# Minibinder variants against a MarR-type helix-turn-helix protein

The binder covers a mostly helical surface on an HTH marR-type domain-containing protein from Alphaproteobacteria. Proline, leucine, methionine and tyrosine side chains give this surface its nonpolar patches, with polar and charged residues between and around them. The binder is a helical miniprotein of 93 residues.

Target sequence: MARLRQPLTLDEKLCFSLYGASMAVGRTYKPILDRLGLTYPQYLVLSVLWERDGMGIGAIAERLDLEPSTVTPLVKRLEASGFVTRRRNPADERQVTATLTESGRAMSEESACLGTALVSGSGLTMDQLTALNREIRAFRAALAQSMAEMAQDG

Starting design: MSLEEIFEEAVEEARSSAEKELGVDFDEFERLLVRAFERVSAEADPDTDPREIFEAVGEEARREYGKLDSLIADYLKDFFLAAADDLVEEAEQ

The predicted pose of the binder on its target:
Amino acid sequence: MARLRQPLTLDEKLCFSLYGASMAVGRTYKPILDRLGLTYPQYLVLSVLWERDGMGIGAIAERLDLEPSTVTPLVKRLEASGFVTRRRNPADERQVTATLTESGRAMSEESACLGTALVSGSGLTMDQLTALNREIRAFRAALAQSMAEMAQDG
Amino acid sequence: MSLEEIFEEAVEEARSSAEKELGVDFDEFERLLVRAFERVSAEADPDTDPREIFEAVGEEARREYGKLDSLIADYLKDFFLAAADDLVEEAEQ
Repeated sequence: MARLRQPLTLDEKLCFSLYGASMAVGRTYKPILDRLGLTYPQYLVLSVLWERDGMGIGAIAERLDLEPSTVTPLVKRLEASGFVTRRRNPADERQVTATLTESGRAMSEESACLGTALVSGSGLTMDQLTALNREIRAFRAALAQSMAEMAQDG
Repeated sequence: MSLEEIFEEAVEEARSSAEKELGVDFDEFERLLVRAFERVSAEADPDTDPREIFEAVGEEARREYGKLDSLIADYLKDFFLAAADDLVEEAEQ
């Protein structure tokens, strides 16, 4: 980090660019999510379950890099909306699993237009968006590793 | 519990979740919730299901807060409505 020789201009500040991109995605998604009856974090929870149904709250939280206490209310709202069912594990009553309903399963096809909206809104090809996502994921992983190493040394 | 008591407790539960779990200052969202609750509850028929009132309140606050941060607004709405739904259910028992 300390290798920068000049103050960055605003356009060069990656932190601002990432913040602005996230907000732009949110604004792009909002009309579509409203039509689908979903909030963005609910869509993320469903996305995890579309990959692997019947997951525990803790596993969903881990996949999303969130705390279980953050995920619990999201799952409760999805249940109230009829997209998931919550069940206690008979073998371990502390564990609650979320399972897709028929409506929750069908929503995966309905939500495909979110990706289309990013393509049409950005002017990038799918190949360009895939490459961008790969770089962002690598950057995020590197920062997470750096923070873990600082906590271990402290 | 009265409608007002449920609202106030739901706000406090949502504040605790937002500040503890997300590190978000809840003051602005709470002001939006209070404003929406005063308007929506005053316009509602006495027989209106409390869940409909709270859904309208949460959506109004989400819409206004979402001008600043649409993604965070969605989390805050979900925290408020999850708490309100639980409290309404408890009051009906």

All structures here are modeled, so every effect on binding is a prediction rather than a measurement. Each step makes one change to the incumbent, the best design so far, and is judged against it.

## S17I

Ser17, in the binder's first helix, becomes isoleucine. The starting design has no reliable placement on the target, so the serine's contacts are unknown.

For the S17I variant, predicted affinity rises sharply, and it becomes the incumbent. The binder now has a defined position, with Ile17 just grazing target Ser69. So light a contact does not explain the gain. The larger nonpolar side chain may help by steadying the binder's own packing beside the interface.

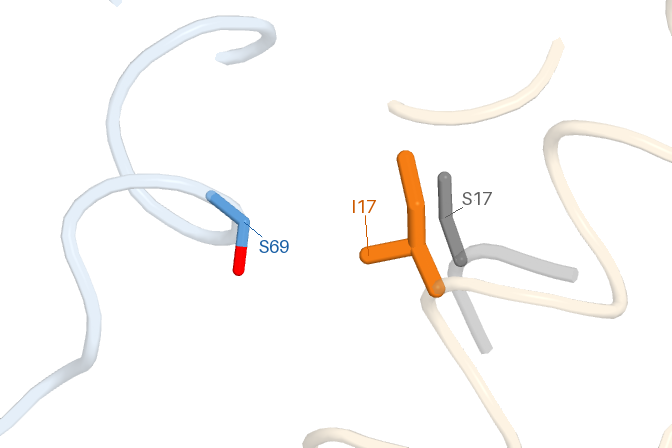
S17I beside target Ser69, with the old side chain in gray, the new one in orange and the target residue in blue. In every panel, a dashed line is a polar contact in that particular model; the text counts only contacts that most of the models share.

## F79L

Phe79, in binder helix 4, rests against target Thr70 and Pro73 and is changed to leucine.

Introducing F79L greatly decreases predicted affinity, so Phe79 stays. Leu79 reaches only Pro73, and binder Tyr75 loses its contact with target Leu74. The smaller side chain probably underfills this patch and loosens the packing next to it.

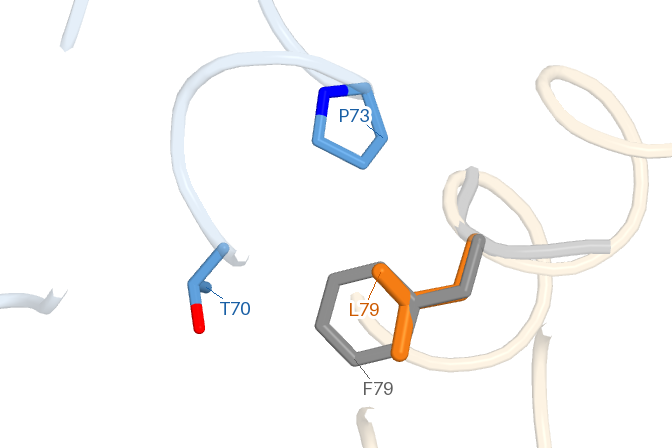
F79L with target Thr70 and Pro73.

## F79V

The same phenylalanine, lying on target Thr70 and Pro73, now becomes valine.

If F79V goes ahead, the incumbent is expected to be the better binder by far, so the change is dropped. The variant cannot be placed on the target with confidence. Valine is shorter than leucine and less suited to a helix, and likely supplies even less of the ring's packing.

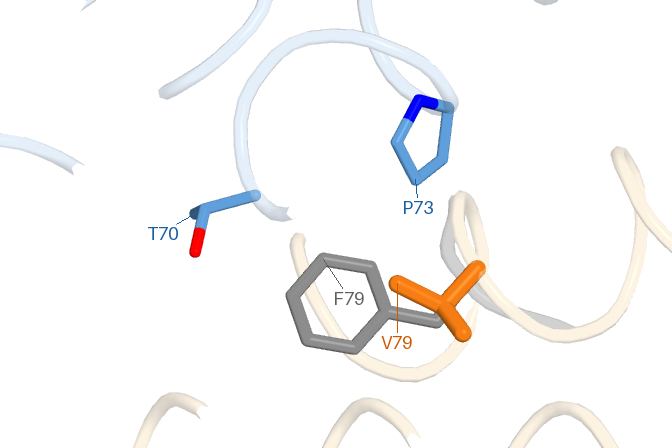
F79V with target Thr70 and Pro73.

## Y75V

Valine replaces Tyr75 of binder helix 4, whose ring sits among target Pro41, Thr70 and Leu74.

In summary, Y75V is a large predicted setback, and Tyr75 is retained. No dependable binding arrangement emerges. A small branched side chain presumably cannot span the separate stretches of the target that the tyrosine bridges.

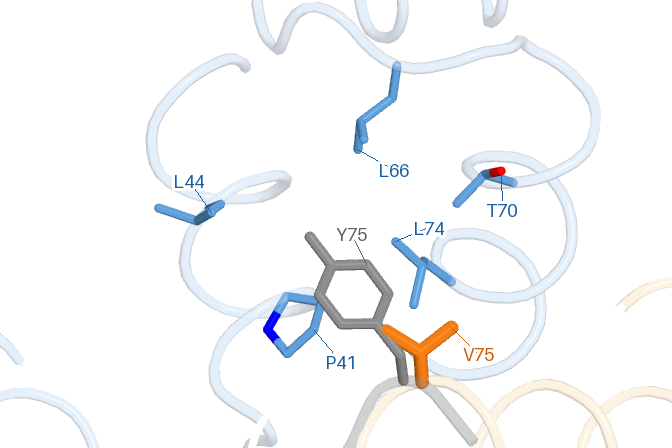
Y75V among target Pro41, Leu44, Leu66, Thr70 and Leu74.

## T48E

Thr48, in a binder loop with no consistent target contact, becomes glutamate.

For the T48E variant, computed affinity stays about level, and the incumbent stands. Glu48 finds no regular partner on the target either, which is probably why the added charge matters little.

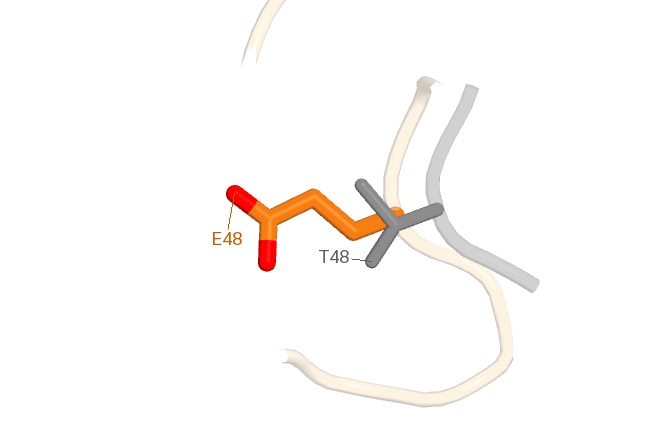
T48E, with no target residue near enough to be drawn.

## L81D

Leu81 of binder helix 4 lies against target Arg77. This step makes it aspartate.

Introducing L81D lowers predicted affinity steeply, and the change is discarded. Asp81 still touches Arg77 and forms a salt bridge with it, but binder Lys77 now sits near that same positive target residue. Repulsion and the loss of leucine's nonpolar bulk plausibly outweigh the new ion pair.

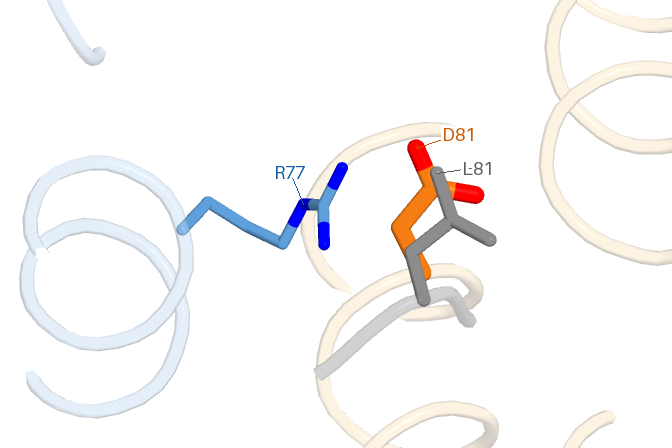
L81D beside target Arg77.

## D78Y

Tyrosine replaces Asp78 in binder helix 4. The aspartate hydrogen-bonds to target Thr39 and Gln42 and also touches Leu74 and Arg77.

If D78Y goes ahead, the incumbent is predicted to bind far better than the variant, so Asp78 remains. The binder's placement becomes uncertain. A bulky ring likely fits poorly in this closely surrounded spot and cannot reproduce the carboxylate's hydrogen bonds.

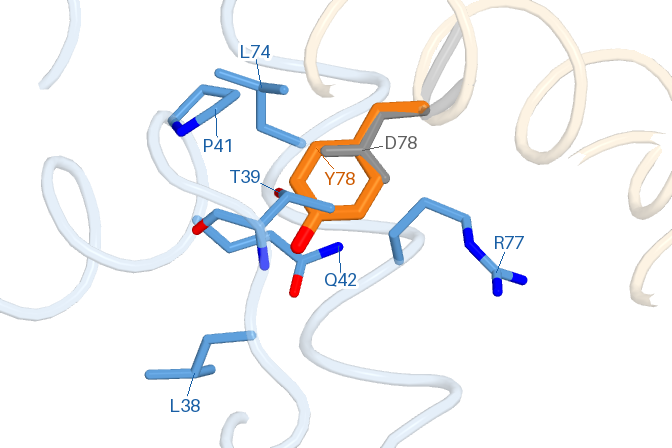
D78Y laid onto the earlier design's pose, with target Leu38, Thr39, Pro41, Gln42, Leu74 and Arg77.

## L81I

Binder Leu81, in contact with target Arg77, is exchanged for its isomer isoleucine.

L81I amounts to a predicted setback and is not kept. Ile81 still meets Arg77, and binder Asp78 gains a salt bridge to that arginine, so the contacts do not account for the decline. Branching close to the backbone may suit this helix less well, though it costs less than aspartate does.

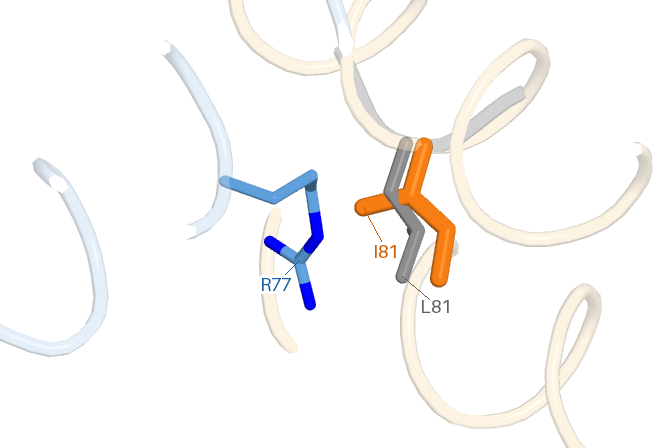
L81I beside target Arg77.

## S70P

Ser70, at the start of binder helix 4, only brushes target Gly26 and Arg27. It becomes proline.

For the S70P variant, modeled affinity rises, and the change joins S17I in the incumbent. Pro70 settles against target Met23 and Gly26. Proline is well tolerated in a helix's first turn, and its nonpolar ring probably covers the surface that glycine, having no side chain, leaves open.

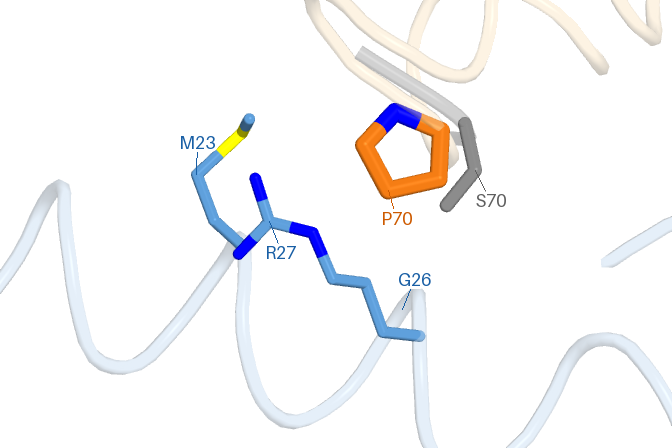
S70P with target Met23, Gly26 and Arg27.

## R63Q

Arg63 in binder helix 3 has no lasting contact with the target and is changed to glutamine.

Introducing R63Q leaves predicted affinity essentially unchanged, and the incumbent keeps Arg63. Gln63 does form a hydrogen bond to target Lys30. Such a bond may bring little net benefit when both partners can bond to water instead.

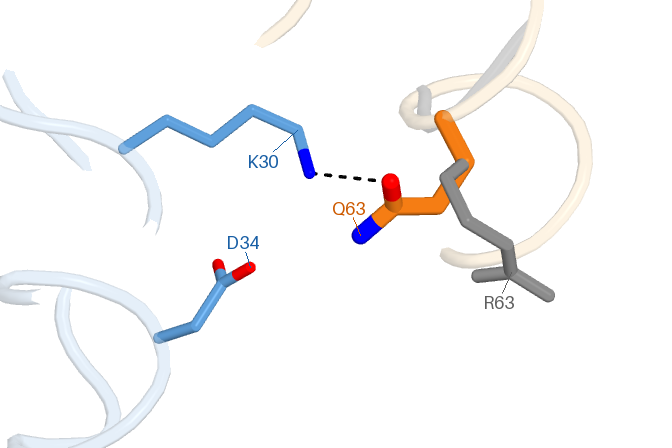
R63Q with target Lys30 and Asp34.

## D69V

Asp69, in the binder loop leading into helix 4, touches target Met23. Valine takes its place.

With D69V in place, the variant is expected to fall far behind the incumbent, and it is set aside. Although valine might seem a natural partner for methionine, the modeled complex is no longer trustworthy. An aspartate just ahead of a helix often caps its exposed backbone amides, so the loss may lie in the binder's own structure.

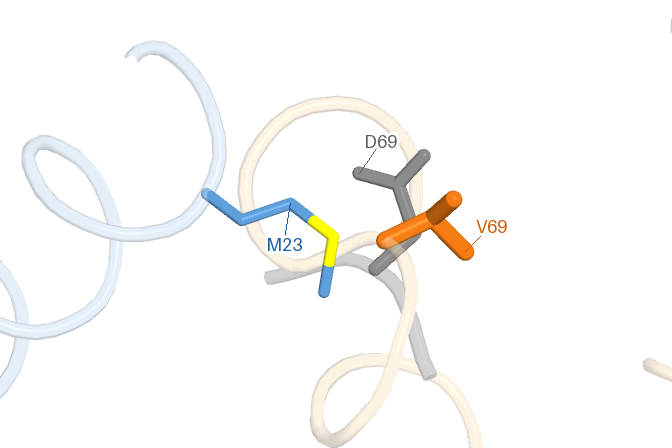
D69V beside target Met23.

## D74Y

Asp74 of binder helix 4 contacts target Thr39 and Pro41 and hydrogen-bonds to the backbone of Tyr40. It is changed to tyrosine.

The computed result for D74Y is a setback, and Asp74 stays. The ring touches target Leu33, Thr39, Tyr40 and Pro41, but the backbone hydrogen bond is gone, and binder Asp69 parts from target Met23. Broader contact apparently does not make up for a well-placed polar anchor.

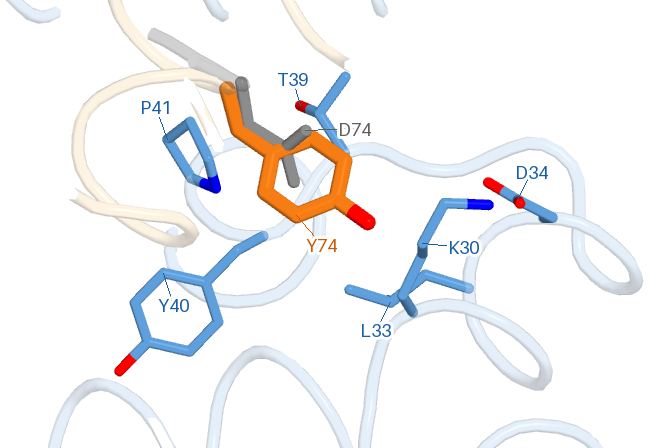
D74Y with target Lys30, Leu33, Asp34, Thr39, Tyr40 and Pro41.

## E21N

Asparagine replaces Glu21 in binder helix 1. The glutamate hydrogen-bonds to target Ser69 and lies against target Glu67, which is also negative.

For the E21N variant, predicted affinity rises, and the change is carried forward with S17I and S70P. Asn21 preserves the Glu67 contact and the Ser69 bond while adding a hydrogen bond to target Thr70. The neutral amide likely helps both by relieving repulsion and by engaging the extra hydroxyl.

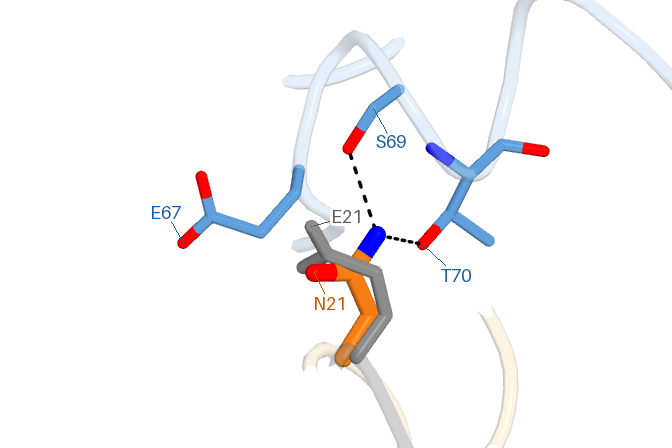
E21N with target Glu67, Ser69 and Thr70.

## F79Y

Binder Phe79, still seated on target Thr70 and Pro73, gains a hydroxyl as tyrosine.

Introducing F79Y strongly decreases modeled affinity, so phenylalanine is kept. Tyr79 touches the same residues, but the neighborhood of target Thr70 shifts: binder Asn21 trades its hydrogen bond there for simple contact, and binder Tyr75 no longer reaches it. The hydroxyl may crowd this junction. Together with leucine and valine, it suggests a site closely matched to phenylalanine's size and nonpolar character.

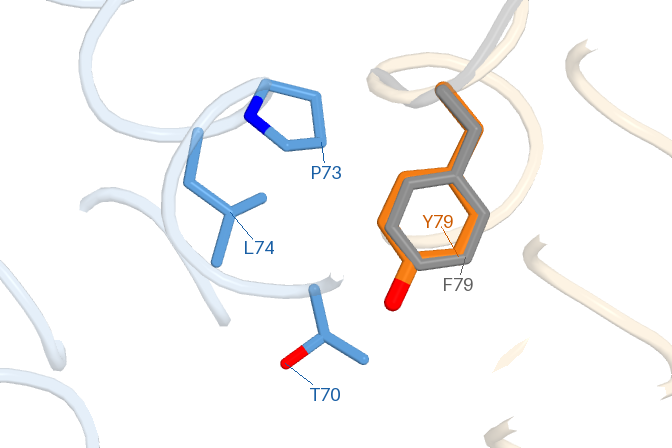
F79Y with target Thr70, Pro73 and Leu74.

## I17F

Binder Ile17, which in the incumbent lightly touches target Ser69, Thr70 and Pro73, becomes phenylalanine.

If I17F goes ahead, the incumbent is predicted to be much the stronger binder, so Ile17 remains. Phe17 grazes only Ser69. Binder Asn21 loses its contact with target Glu67, while binder Lys67 gains a backbone hydrogen bond with target Arg27. The ring may be too large and shift the binder's seating. Since serine also fares poorly, a medium nonpolar side chain seems to fit here.

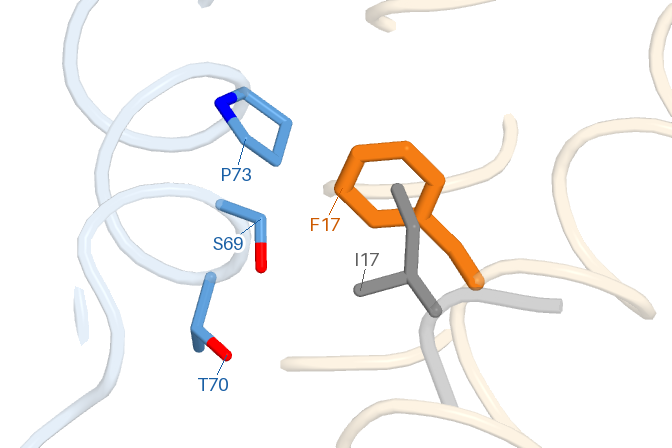
I17F with target Ser69, Thr70 and Pro73.

## L68M

Leu68, at the end of binder helix 3, makes glancing contact with target Tyr19 and Met23. It is swapped for methionine.

Overall, L68M is predicted to be neutral and is not adopted. Met68 skims the same residues and also target Arg27. Two similarly sized nonpolar side chains appear interchangeable at this edge of the interface.

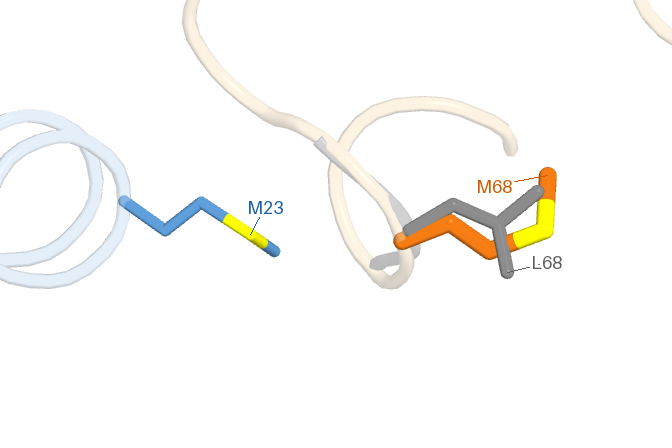
L68M beside target Met23.

## D78E

Binder Asp78, hydrogen-bonded to target Thr39 and Gln42 and touching Leu74 and Arg77, is lengthened to glutamate.

For the D78E variant, expected affinity falls, and the incumbent holds. Glu78 retains all those contacts and adds a salt bridge to Arg77, so they offer no clear explanation. The longer side chain may have to bend unfavorably to make the same bonds. As with tyrosine, space here seems limited.

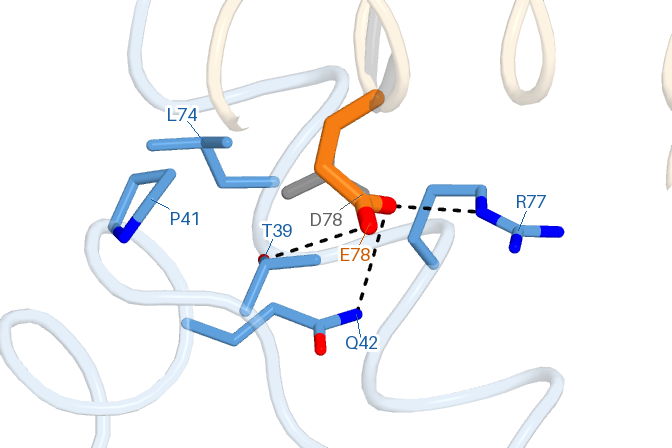
D78E with target Thr39, Pro41, Gln42, Leu74 and Arg77.

## E55L

Glu55 of binder helix 3 forms a salt bridge with target Arg77 and is changed to leucine.

Introducing E55L leaves computed affinity about where it is, and Glu55 stays. Leu55 has only slight contact with Arg77. The lost bridge seems dispensable, perhaps because binder Asp85 also pairs with that arginine.

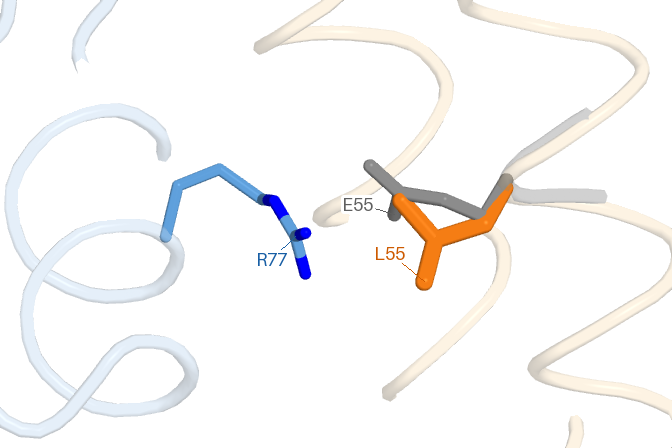
E55L beside target Arg77.

## S17I/S70P/E21N

The best design of the series carries S17I/S70P/E21N. It is predicted to bind far better than the start, and its interface is modeled with confidence.

Final design: MSLEEIFEEAVEEARSIAEKNLGVDFDEFERLLVRAFERVSAEADPDTDPREIFEAVGEEARREYGKLDPLIADYLKDFFLAAADDLVEEAEQ

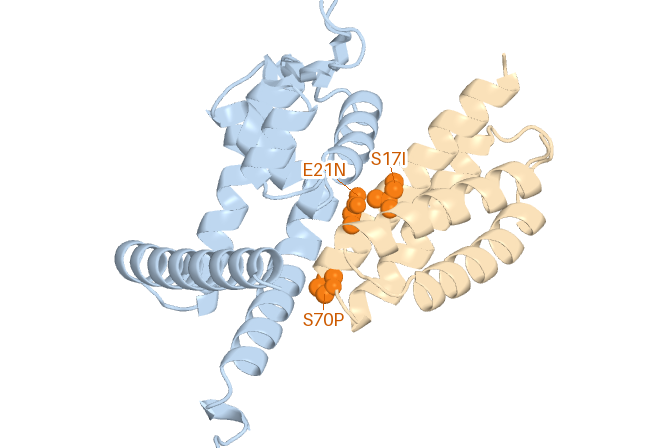
The whole final complex, with the target in pale blue, the binder in pale orange and the side chains that differ from the start as orange spheres.

## What this target wants from a binder

Binder helix 4 carries most of the modeled interface. The predictions favor aromatic rings at Tyr75 and Phe79, covering target Pro41, Thr70, Pro73 and Leu74. Beside them they favor short carboxylates, with Asp74 bonding to the backbone of target Tyr40 and Asp78 to target Thr39 and Gln42. Leu81 suits target Arg77 better than either aspartate or isoleucine does.

Where that helix begins, the preferred binder pair is Asp69 and Pro70, next to target Met23. On binder helix 1, the predictions favor a medium nonpolar residue, Ile17, and a neutral hydrogen-bonding one, Asn21, facing target Glu67, Ser69 and Thr70.

Binder positions 48, 55, 63 and 68 each tolerate the one substitution tried. Binder Arg62, Asp85 and Asp86 form modeled salt bridges to target Asp34, Arg77 and Lys76 respectively, but no step tests their value.

The predictions argue against shrinking either aromatic residue, adding a hydroxyl to Phe79, enlarging Asp74 or Asp78, putting valine at 69 or a ring at 17, and placing negative charge beside target Glu67. An added salt bridge or a wider contact is no assurance of better predicted binding when it comes from replacing a side chain that already fits.